# Editing a nanobody against a RelE/ParE family toxin

An arginine on one of the target's helices offers a binder two kinds of chemistry: a charged tip for polar partners and a long stem for nonpolar ones. The target is a type II toxin-antitoxin system RelE/ParE family toxin from Candidatus Micrarchaeota, possibly one domain of it, and the binder is a nanobody. All structures are computed, and every effect on binding is a model's judgment of the interface rather than a measurement.

Target: MSNSNLSIFEIKQVDEIEKDFKKIHVQGFGEDFERFLKALPGMLEEKEFYRYQGFVEISGLGKVVGNVYKARKVHCKSLHCKDKFRVIFQVFNKKVRVIEVYYKGNRENEDRQRILKYCQTPP

Starting nanobody: QVQLQESGGGLVQAGGSLRLSCAASGSSISNYVMGWYRQAPGKQRELVAVIYRKYASYADSVKGRFTISRDNAKNTVYLQMDSLRPEDTAVYYCNAMKDYYGSGDYWGQGTQVTVSS

A model of the two together, with the target as the first chain:
């Protein structure tokens, strides 16, 4: 029997995530989002996770600490889709700050002002 | 296709321990995101623990008391539940998801855990 290792990544969310979630009027997505967040530390332990896991690094941000990624493949059971939601998060020194979650039906791209607000400091 | 069967539930006194098993068949679960969920009567189902490969994450309510693990050779996932409390009483379900984006989302039928004071 293999023993599990606890991931060393810590996940925190900015206050605005609760407001983002209220704008997402998709029943049951809360469970999908929670599952995504709970799995994320293990995914980040993989080398080059961004090439194989539906993550894209956001460039052109200027003075940010660490790296900022967009998760493009977040499953939503009620909509039977895996590419309509986006989660934006910052990674530095084994810490993760979740910056934004959005439904592409509501907006096309991430909130770059919010990224710059939070990501000029370590998570 | 993956089929999941939970076992190991039962009645236990508060402070006690139980070990749940989730045996998978149909495909290897080695690259699946495996999870345990629980549902108390009249409540929404909630996530308890997730394991991806060898890395685990837990709900705050069970951190330090529950341990998820997997044995890929036996195609089985476990939930070791220690320091049990009456509020842990629920039906526990095993879940397998082929990847983050939810391809191949499979559920077991559940196993009852009842914690008495």
């Amino acid at each position: 029997m293999s023993n599990s290792n606890l991931s060393i990544f810590e996940i925190k969310q900015v206050d605005e995530i609760e407001k983002d979630f209220k704008k997402i009027h998709v029943q049951g997505f809360g469970e999908d989002f929670e599952r995504f967040l709970k799995a994320l530390p293990g995914m980040l332990e993989e080398k080059e996770f961004y090439r194989y896991q539906g993550f894209v690094e956001i460039s052109g941000l200027g003075k940010v600490v660490g790296n900022v990624y967009k998760a493009r493949k977040v499953h939503c059971k009620s909509l039977h889709c895996k590419d309509k939601f986006r989660v934006i998060f910052q990674v530095f020194n084994k810490k993760v700050r979740v910056i934004e979650v959005y439904y592409k039906g509501n907006r096309e791209n991430e909130d770059r002002q919010r990224i710059l607000k939070y990501c000029q400091t370590p998570p | 296709q993956v089929q999941l069967q939970e076992s190991g539930g039962g009645l236990v006194q508060a402070g006690g321990s139980l070990r749940l098993s989730c045996a998978a068949s149909g495909s290897s679960i080695s690259n699946y995101v495996m999870g345990w969920y629980r549902q108390a009567p009249g409540k929404q189902r909630e996530l308890v623990a997730v394991i991806y490969r060898k890395y685990a994450s837990y709900a705050d309510s069970v951190k330090g008391r529950f341990t998820i693990s997997r044995d890929n050779a036996k195609n089985t996932v476990y939930l070791q539940m220690d320091s049990l409390r009456p509020e842990d009483t629920a039906v526990y379900y095993c879940n397998a998801m082929k990847d983050y984006y939810g391809s191949g989302d499979y559920w077991g039928q559940g196993t009852q855990v009842t914690v008495s004071s």

Numbering is sequential along each chain, not by an antibody scheme. Residues belong to the binder unless marked as the target's. Each mutant is made from the best design so far, called the parent sequence.

## Glycine in place of Arg53

Against the parent sequence, this CDR2 mutant is predicted to lose on affinity. Arg53 lies against target Glu46 and forms a salt bridge with it. Glycine yields no reliable pose, perhaps because it removes that anchor and loosens the loop.

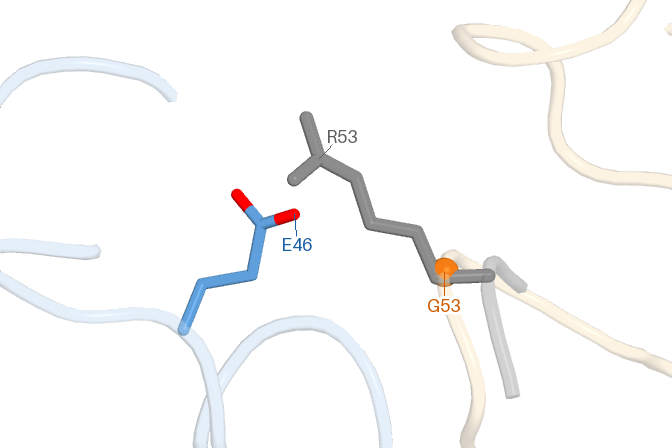
Glycine in place of Arg53 near target Glu46, with the old side chain gray, the new residue orange and the target blue. Each close-up shows one of several predicted models, with close polar atoms joined by dashes; a bond that most other predictions lack is treated as absent in the text.

## Isoleucine in place of Tyr55

For binding to the target, this CDR2 edit is predicted to be beneficial. Tyrosine rests on target Ser7, Gly42 and Glu45, and isoleucine keeps these while adding target Pro41. A compact, branched hydrocarbon probably fits the flat proline-glycine patch better. The edit is carried forward.

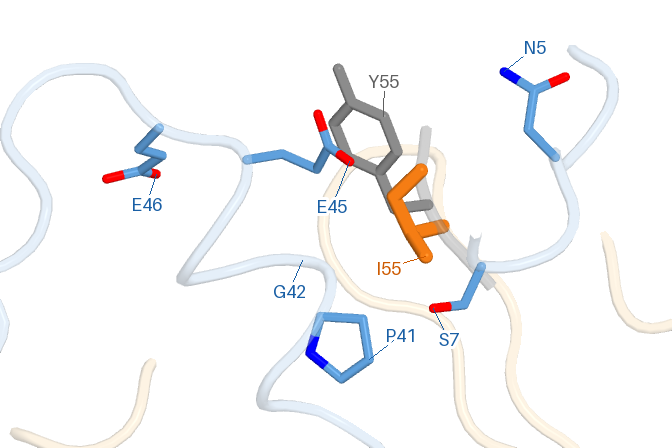
Isoleucine in place of Tyr55 beside target Ser7, Pro41, Gly42 and Glu45.

## Threonine in place of Ser57

The computed summary for this CDR2 edit is an improvement. Both residues touch target Lys38 and hydrogen-bond to its backbone, but threonine also reaches target Pro41, presumably through its extra methyl. Although Tyr58 loses its backbone hydrogen bond to target Lys38, Thr57 joins the parent sequence.

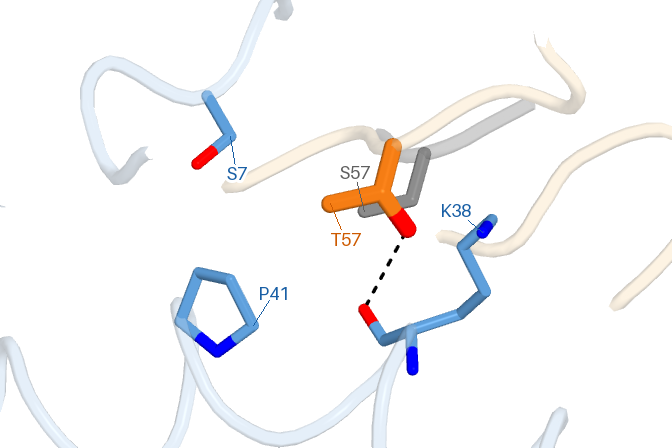
Threonine in place of Ser57 with target Ser7, Lys38 and Pro41.

## Methionine in place of Tyr100, phenylalanine in place of Tyr101

This CDR3 double mutant is predicted to beat the parent sequence on affinity. In the parent's model, both tyrosines only graze target Lys82. Met100 settles against target Arg35, Phe36, Ala39 and Met43 and makes a backbone-to-backbone hydrogen bond with target His75. Phe101 meets target Phe36, Gln53, Gly54, Phe55, Arg72 and Val74. Meanwhile, Ala56 lets go of target Asn5.

Side chains without hydroxyls are plausibly easier to bury in this largely hydrophobic patch. Neither edit can be credited alone, and both are kept.

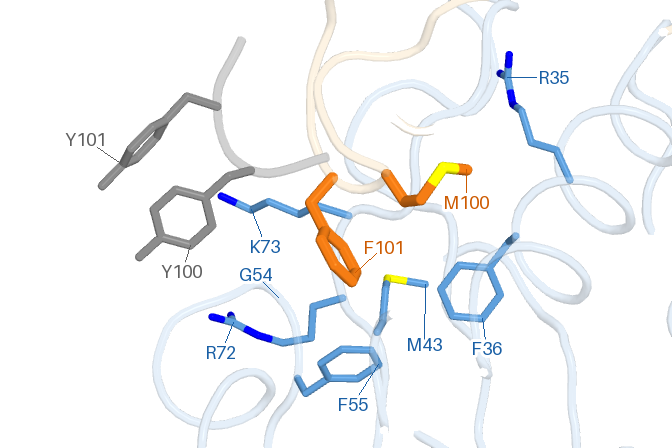
Methionine in place of Tyr100 and phenylalanine in place of Tyr101, with the old binder laid onto the new pose, near target Arg35, Phe36, Met43 and Phe55.

## Glutamine in place of Met97, histidine in place of Phe101

For binding, this CDR3 pair is predicted to be strongly detrimental. Gln97 keeps methionine's contacts with target Arg35 and His75 and adds a hydrogen bond to the arginine. His101, however, trades the whole phenylalanine patch for target Lys73, and the pose shifts. The polar ring may suit that patch poorly, though the two edits are not separated here. The parent sequence stays.

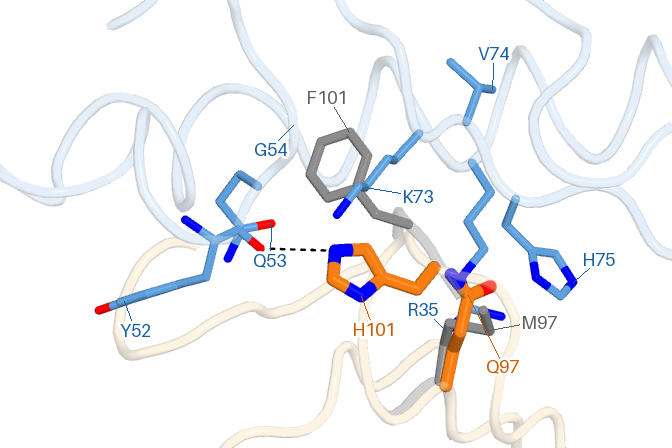
Glutamine in place of Met97 and histidine in place of Phe101 near target Arg35, Lys73, Val74 and His75.

## Arginine in place of Asn95

In sum, this CDR3 edit is a large predicted setback. Asn95 hydrogen-bonds to target Arg35, whereas the mutant finds no dependable pose. A bulky positive side chain probably crowds and repels the target's arginine.

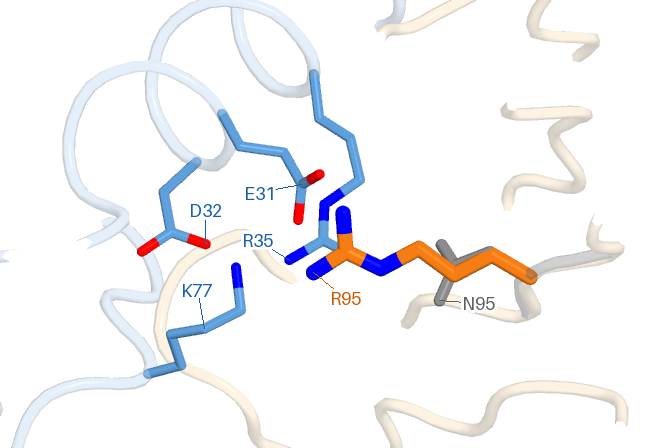
Arginine in place of Asn95, laid onto the parent's pose, near target Glu31, Asp32, Arg35 and Lys77.

## Glycine in place of Ser103

This CDR3 mutant roughly ties with the parent sequence on predicted affinity. Serine only brushes target His75 and glycine makes no lasting contact, so there seems little to lose. Ser103 stays.

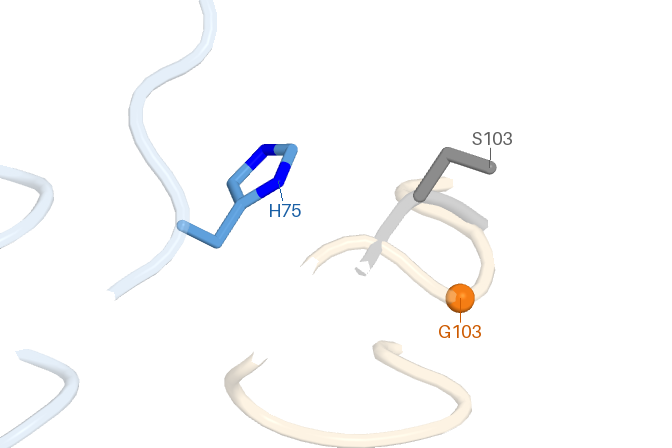
Glycine in place of Ser103 near target His75.

## Threonine in place of Val50, glutamine in place of Ser103

The expected effect of this pair on binding is strongly detrimental. Val50 in CDR2 sits against target Lys38 and Ala39, while Ser103 is peripheral. The mutant has no trustworthy pose. A hydroxyl in valine's nonpolar contact is a plausible cause, but the glutamine cannot be excluded.

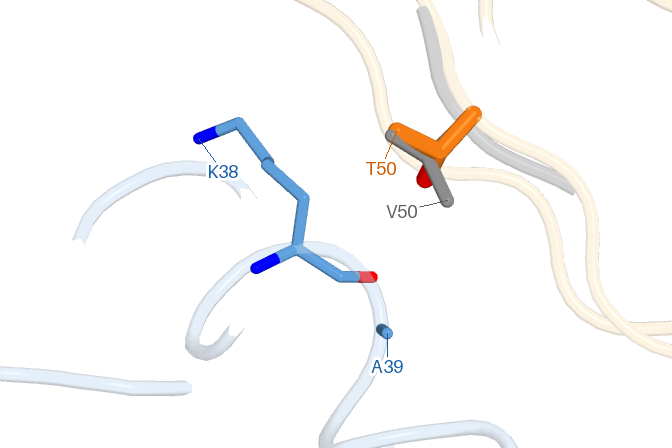
Threonine in place of Val50, laid onto the parent's pose, beside target Lys38 and Ala39.

## Glutamate in place of Thr57

The computed verdict on this edit is a large setback. Glutamate still touches target Lys38 and Pro41, but exchanges the hydrogen bond to the lysine's backbone for one to target Ser7. The position appears to need a short hydroxyl donor, which a carboxylate cannot replace.

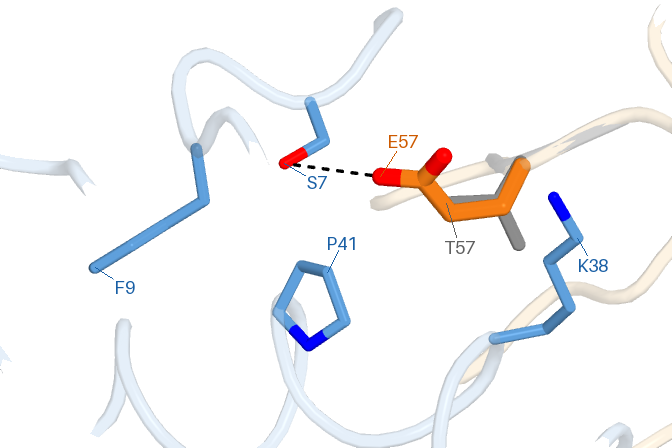
Glutamate in place of Thr57 with target Ser7, Phe9, Lys38 and Pro41.

## Serine in place of Thr57

Against the parent sequence, this reversion is predicted to lose on affinity. The hydrogen bond to the backbone of target Lys38 survives, but the contact with target Pro41 goes. This supports the idea that threonine's methyl matters along with its hydroxyl.

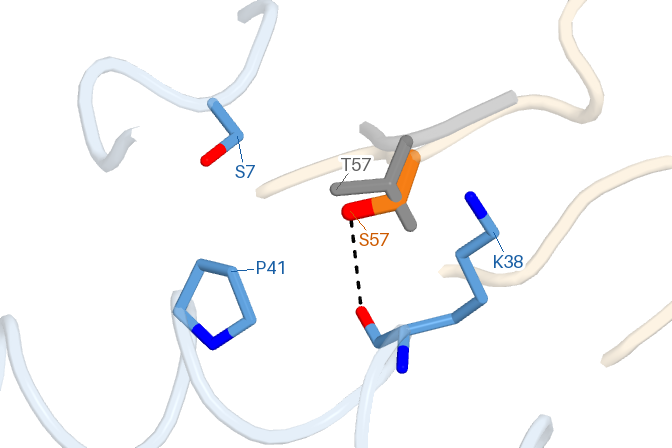
Serine in place of Thr57 with target Ser7, Lys38 and Pro41.

## Serine in place of Tyr58

For binding, this CDR2 edit is modelled as strongly detrimental. Tyrosine hardly reaches target Lys38, and Ser58 actually gains a backbone hydrogen bond to it. Elsewhere, Leu47 and Met100 lose touch with target Arg35. Local contacts do not explain the drop; the ring may support the nanobody's own structure.

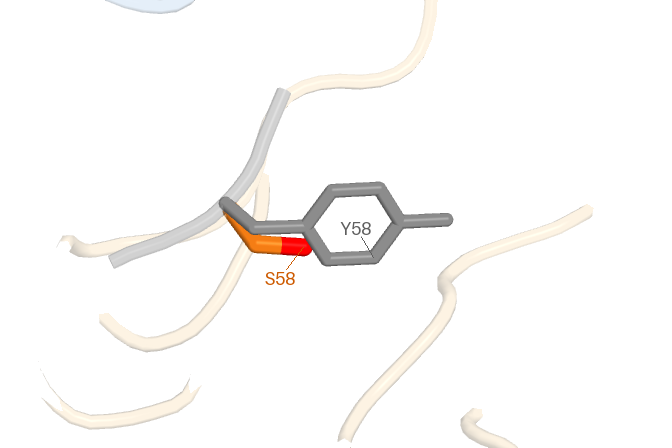
Serine in place of Tyr58, with no target residue close enough to draw.

## Glutamine in place of Tyr58, aspartate in place of Ala59

Taken together, these CDR2 edits are a predicted setback. Both original residues only skim target Lys38. Gln58 remains marginal, near target Leu6 and Lys38, while Asp59 forms a salt bridge with the lysine. That bridge may not make up for losing the tyrosine, but neither edit is isolated.

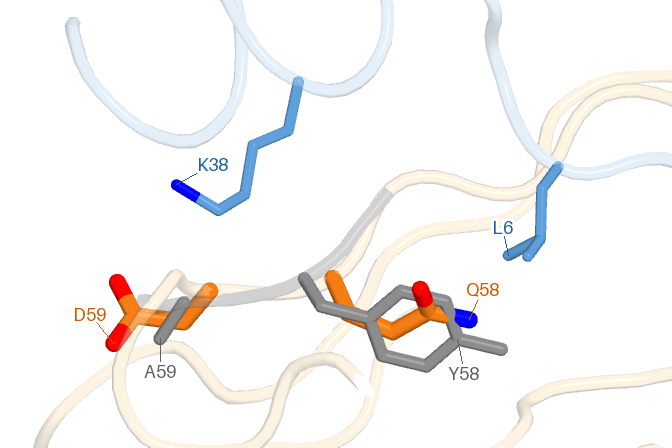
Glutamine in place of Tyr58 and aspartate in place of Ala59 near target Leu6 and Lys38.

## Leucine in place of Arg53, proline in place of Ala59

This double mutant is predicted to lose heavily to the parent sequence on affinity. Leucine touches target Glu46 but cannot form the salt bridge, and proline, like alanine, just grazes target Lys38. The lost charge pair would fit the glycine result at position 53, though proline could also strain the backbone.

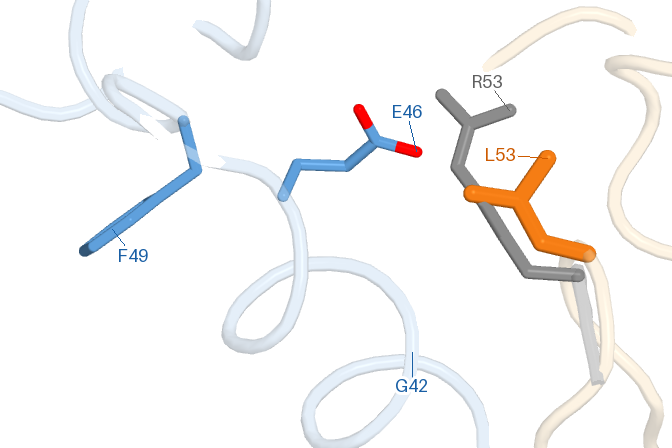
Leucine in place of Arg53 near target Gly42, Glu46 and Phe49.

## Glutamine in place of Met97

On its own, this edit is predicted to be detrimental to binding. Methionine lies against target Arg35 and His75, while glutamine hydrogen-bonds to both and stays packed only against the arginine. Those bonds may not repay the cost of stripping water from an amide. The loss is smaller than with His101 included, suggesting that histidine added its own penalty.

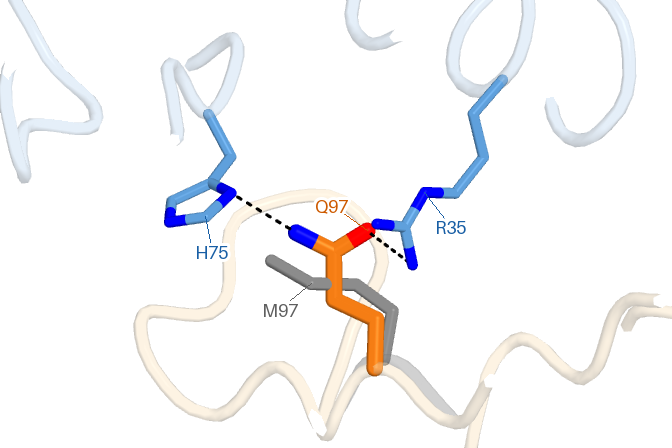
Glutamine in place of Met97 with target Arg35 and His75.

## Threonine in place of Val33

The computed summary for this CDR1 edit is a large setback. Valine sits against target Ala39, but threonine scarcely touches it and the pose shifts. Since the two are similar in shape, polarity is the likely problem.

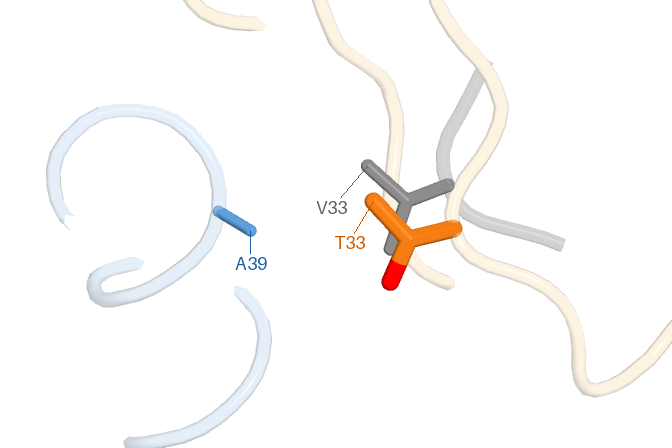
Threonine in place of Val33 beside target Ala39.

## Threonine in place of Ser103

Against the parent sequence, this mutant is about level on predicted affinity. Serine brushes target His75, and threonine adds only a glancing touch with target Lys82. As with glycine, a small edit at this edge seems to matter little, and serine is retained.

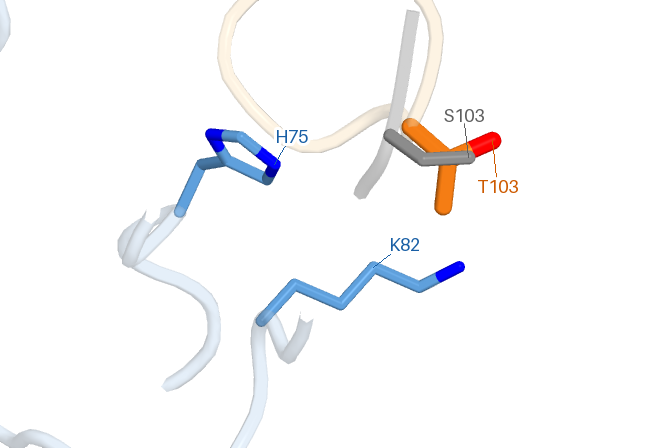
Threonine in place of Ser103 near target His75 and Lys82.

## Threonine in place of Asp105

For binding, this CDR3 edit is expected to be strongly detrimental. Aspartate forms a salt bridge with target Arg35 and a hydrogen bond with target His75. Threonine makes neither, only grazing target Arg35 and Lys77, and Met100 loses its backbone bond to the histidine. The carboxylate probably helps hold the loop on the target.

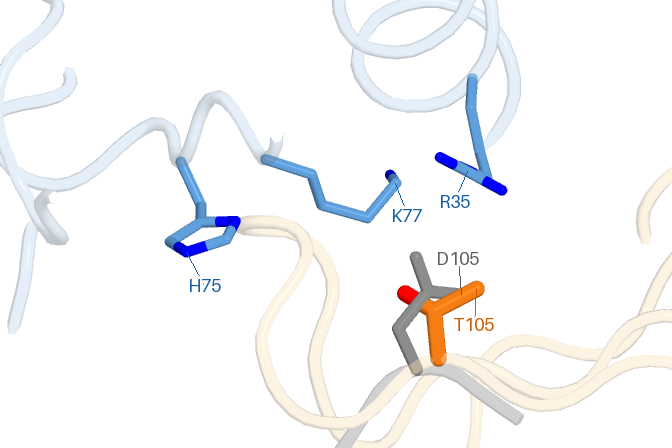
Threonine in place of Asp105 with target Arg35, His75 and Lys77.

## Leucine in place of Met97

In sum, this edit is a predicted improvement. Leucine contacts target Arg35 and His75 just as methionine does. Nearby, Val33 gains contact with target Arg35 and Met100 leaves target Ala39. The contacts do not clearly explain the gain, but a less flexible, nonpolar side chain may sit better here, consistent with glutamine's loss. The edit is kept.

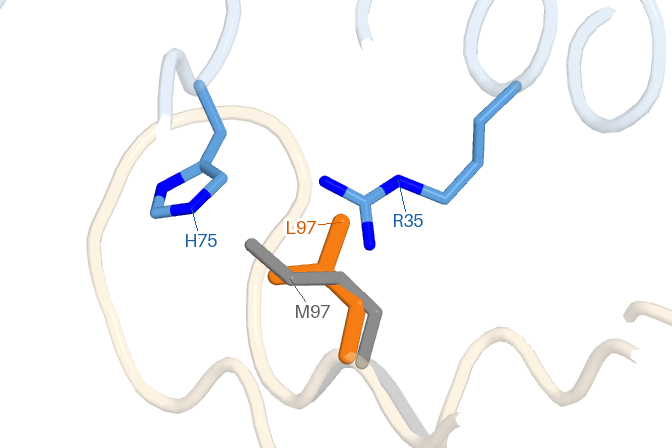
Leucine in place of Met97 with target Arg35 and His75.

## The resulting design

The best design carries Ile55, Thr57, Leu97, Met100 and Phe101. Its interface is modelled with confidence, and its predicted binding is far better than that of the starting nanobody.

Final nanobody: QVQLQESGGGLVQAGGSLRLSCAASGSSISNYVMGWYRQAPGKQRELVAVIYRKIATYADSVKGRFTISRDNAKNTVYLQMDSLRPEDTAVYYCNALKDMFGSGDYWGQGTQVTVSS

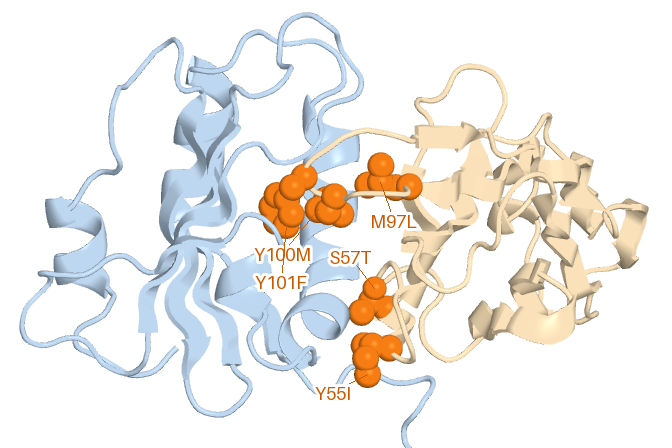
The final complex, with the target pale blue, the binder pale orange and side chains that differ from the start as orange spheres.

## What this target wants from a binder

The predictions favor surrounding target Arg35 with both kinds of chemistry: Asp105 for its charge, Asn95 for a hydrogen bond, and nonpolar Leu97 and Val33 alongside. They favor Met100 and Phe101 as a pair on the hydrophobic patch around target Phe36, Met43 and Phe55.

In CDR2, they favor Ile55 over target Pro41 and Gly42, Thr57 bonded to the backbone of target Lys38, and Arg53 paired with target Glu46. Val50 and Tyr58 look worth keeping, while position 103 tolerates small residues.

The predictions argue against polar replacements at 33 and 97, and probably at 50 and 101. They also disfavor arginine at 95, glutamate at 57, and removing the charge at 53 or 105. A new hydrogen bond or salt bridge is no guarantee of better predicted binding, as several mutants gain one and still fall behind.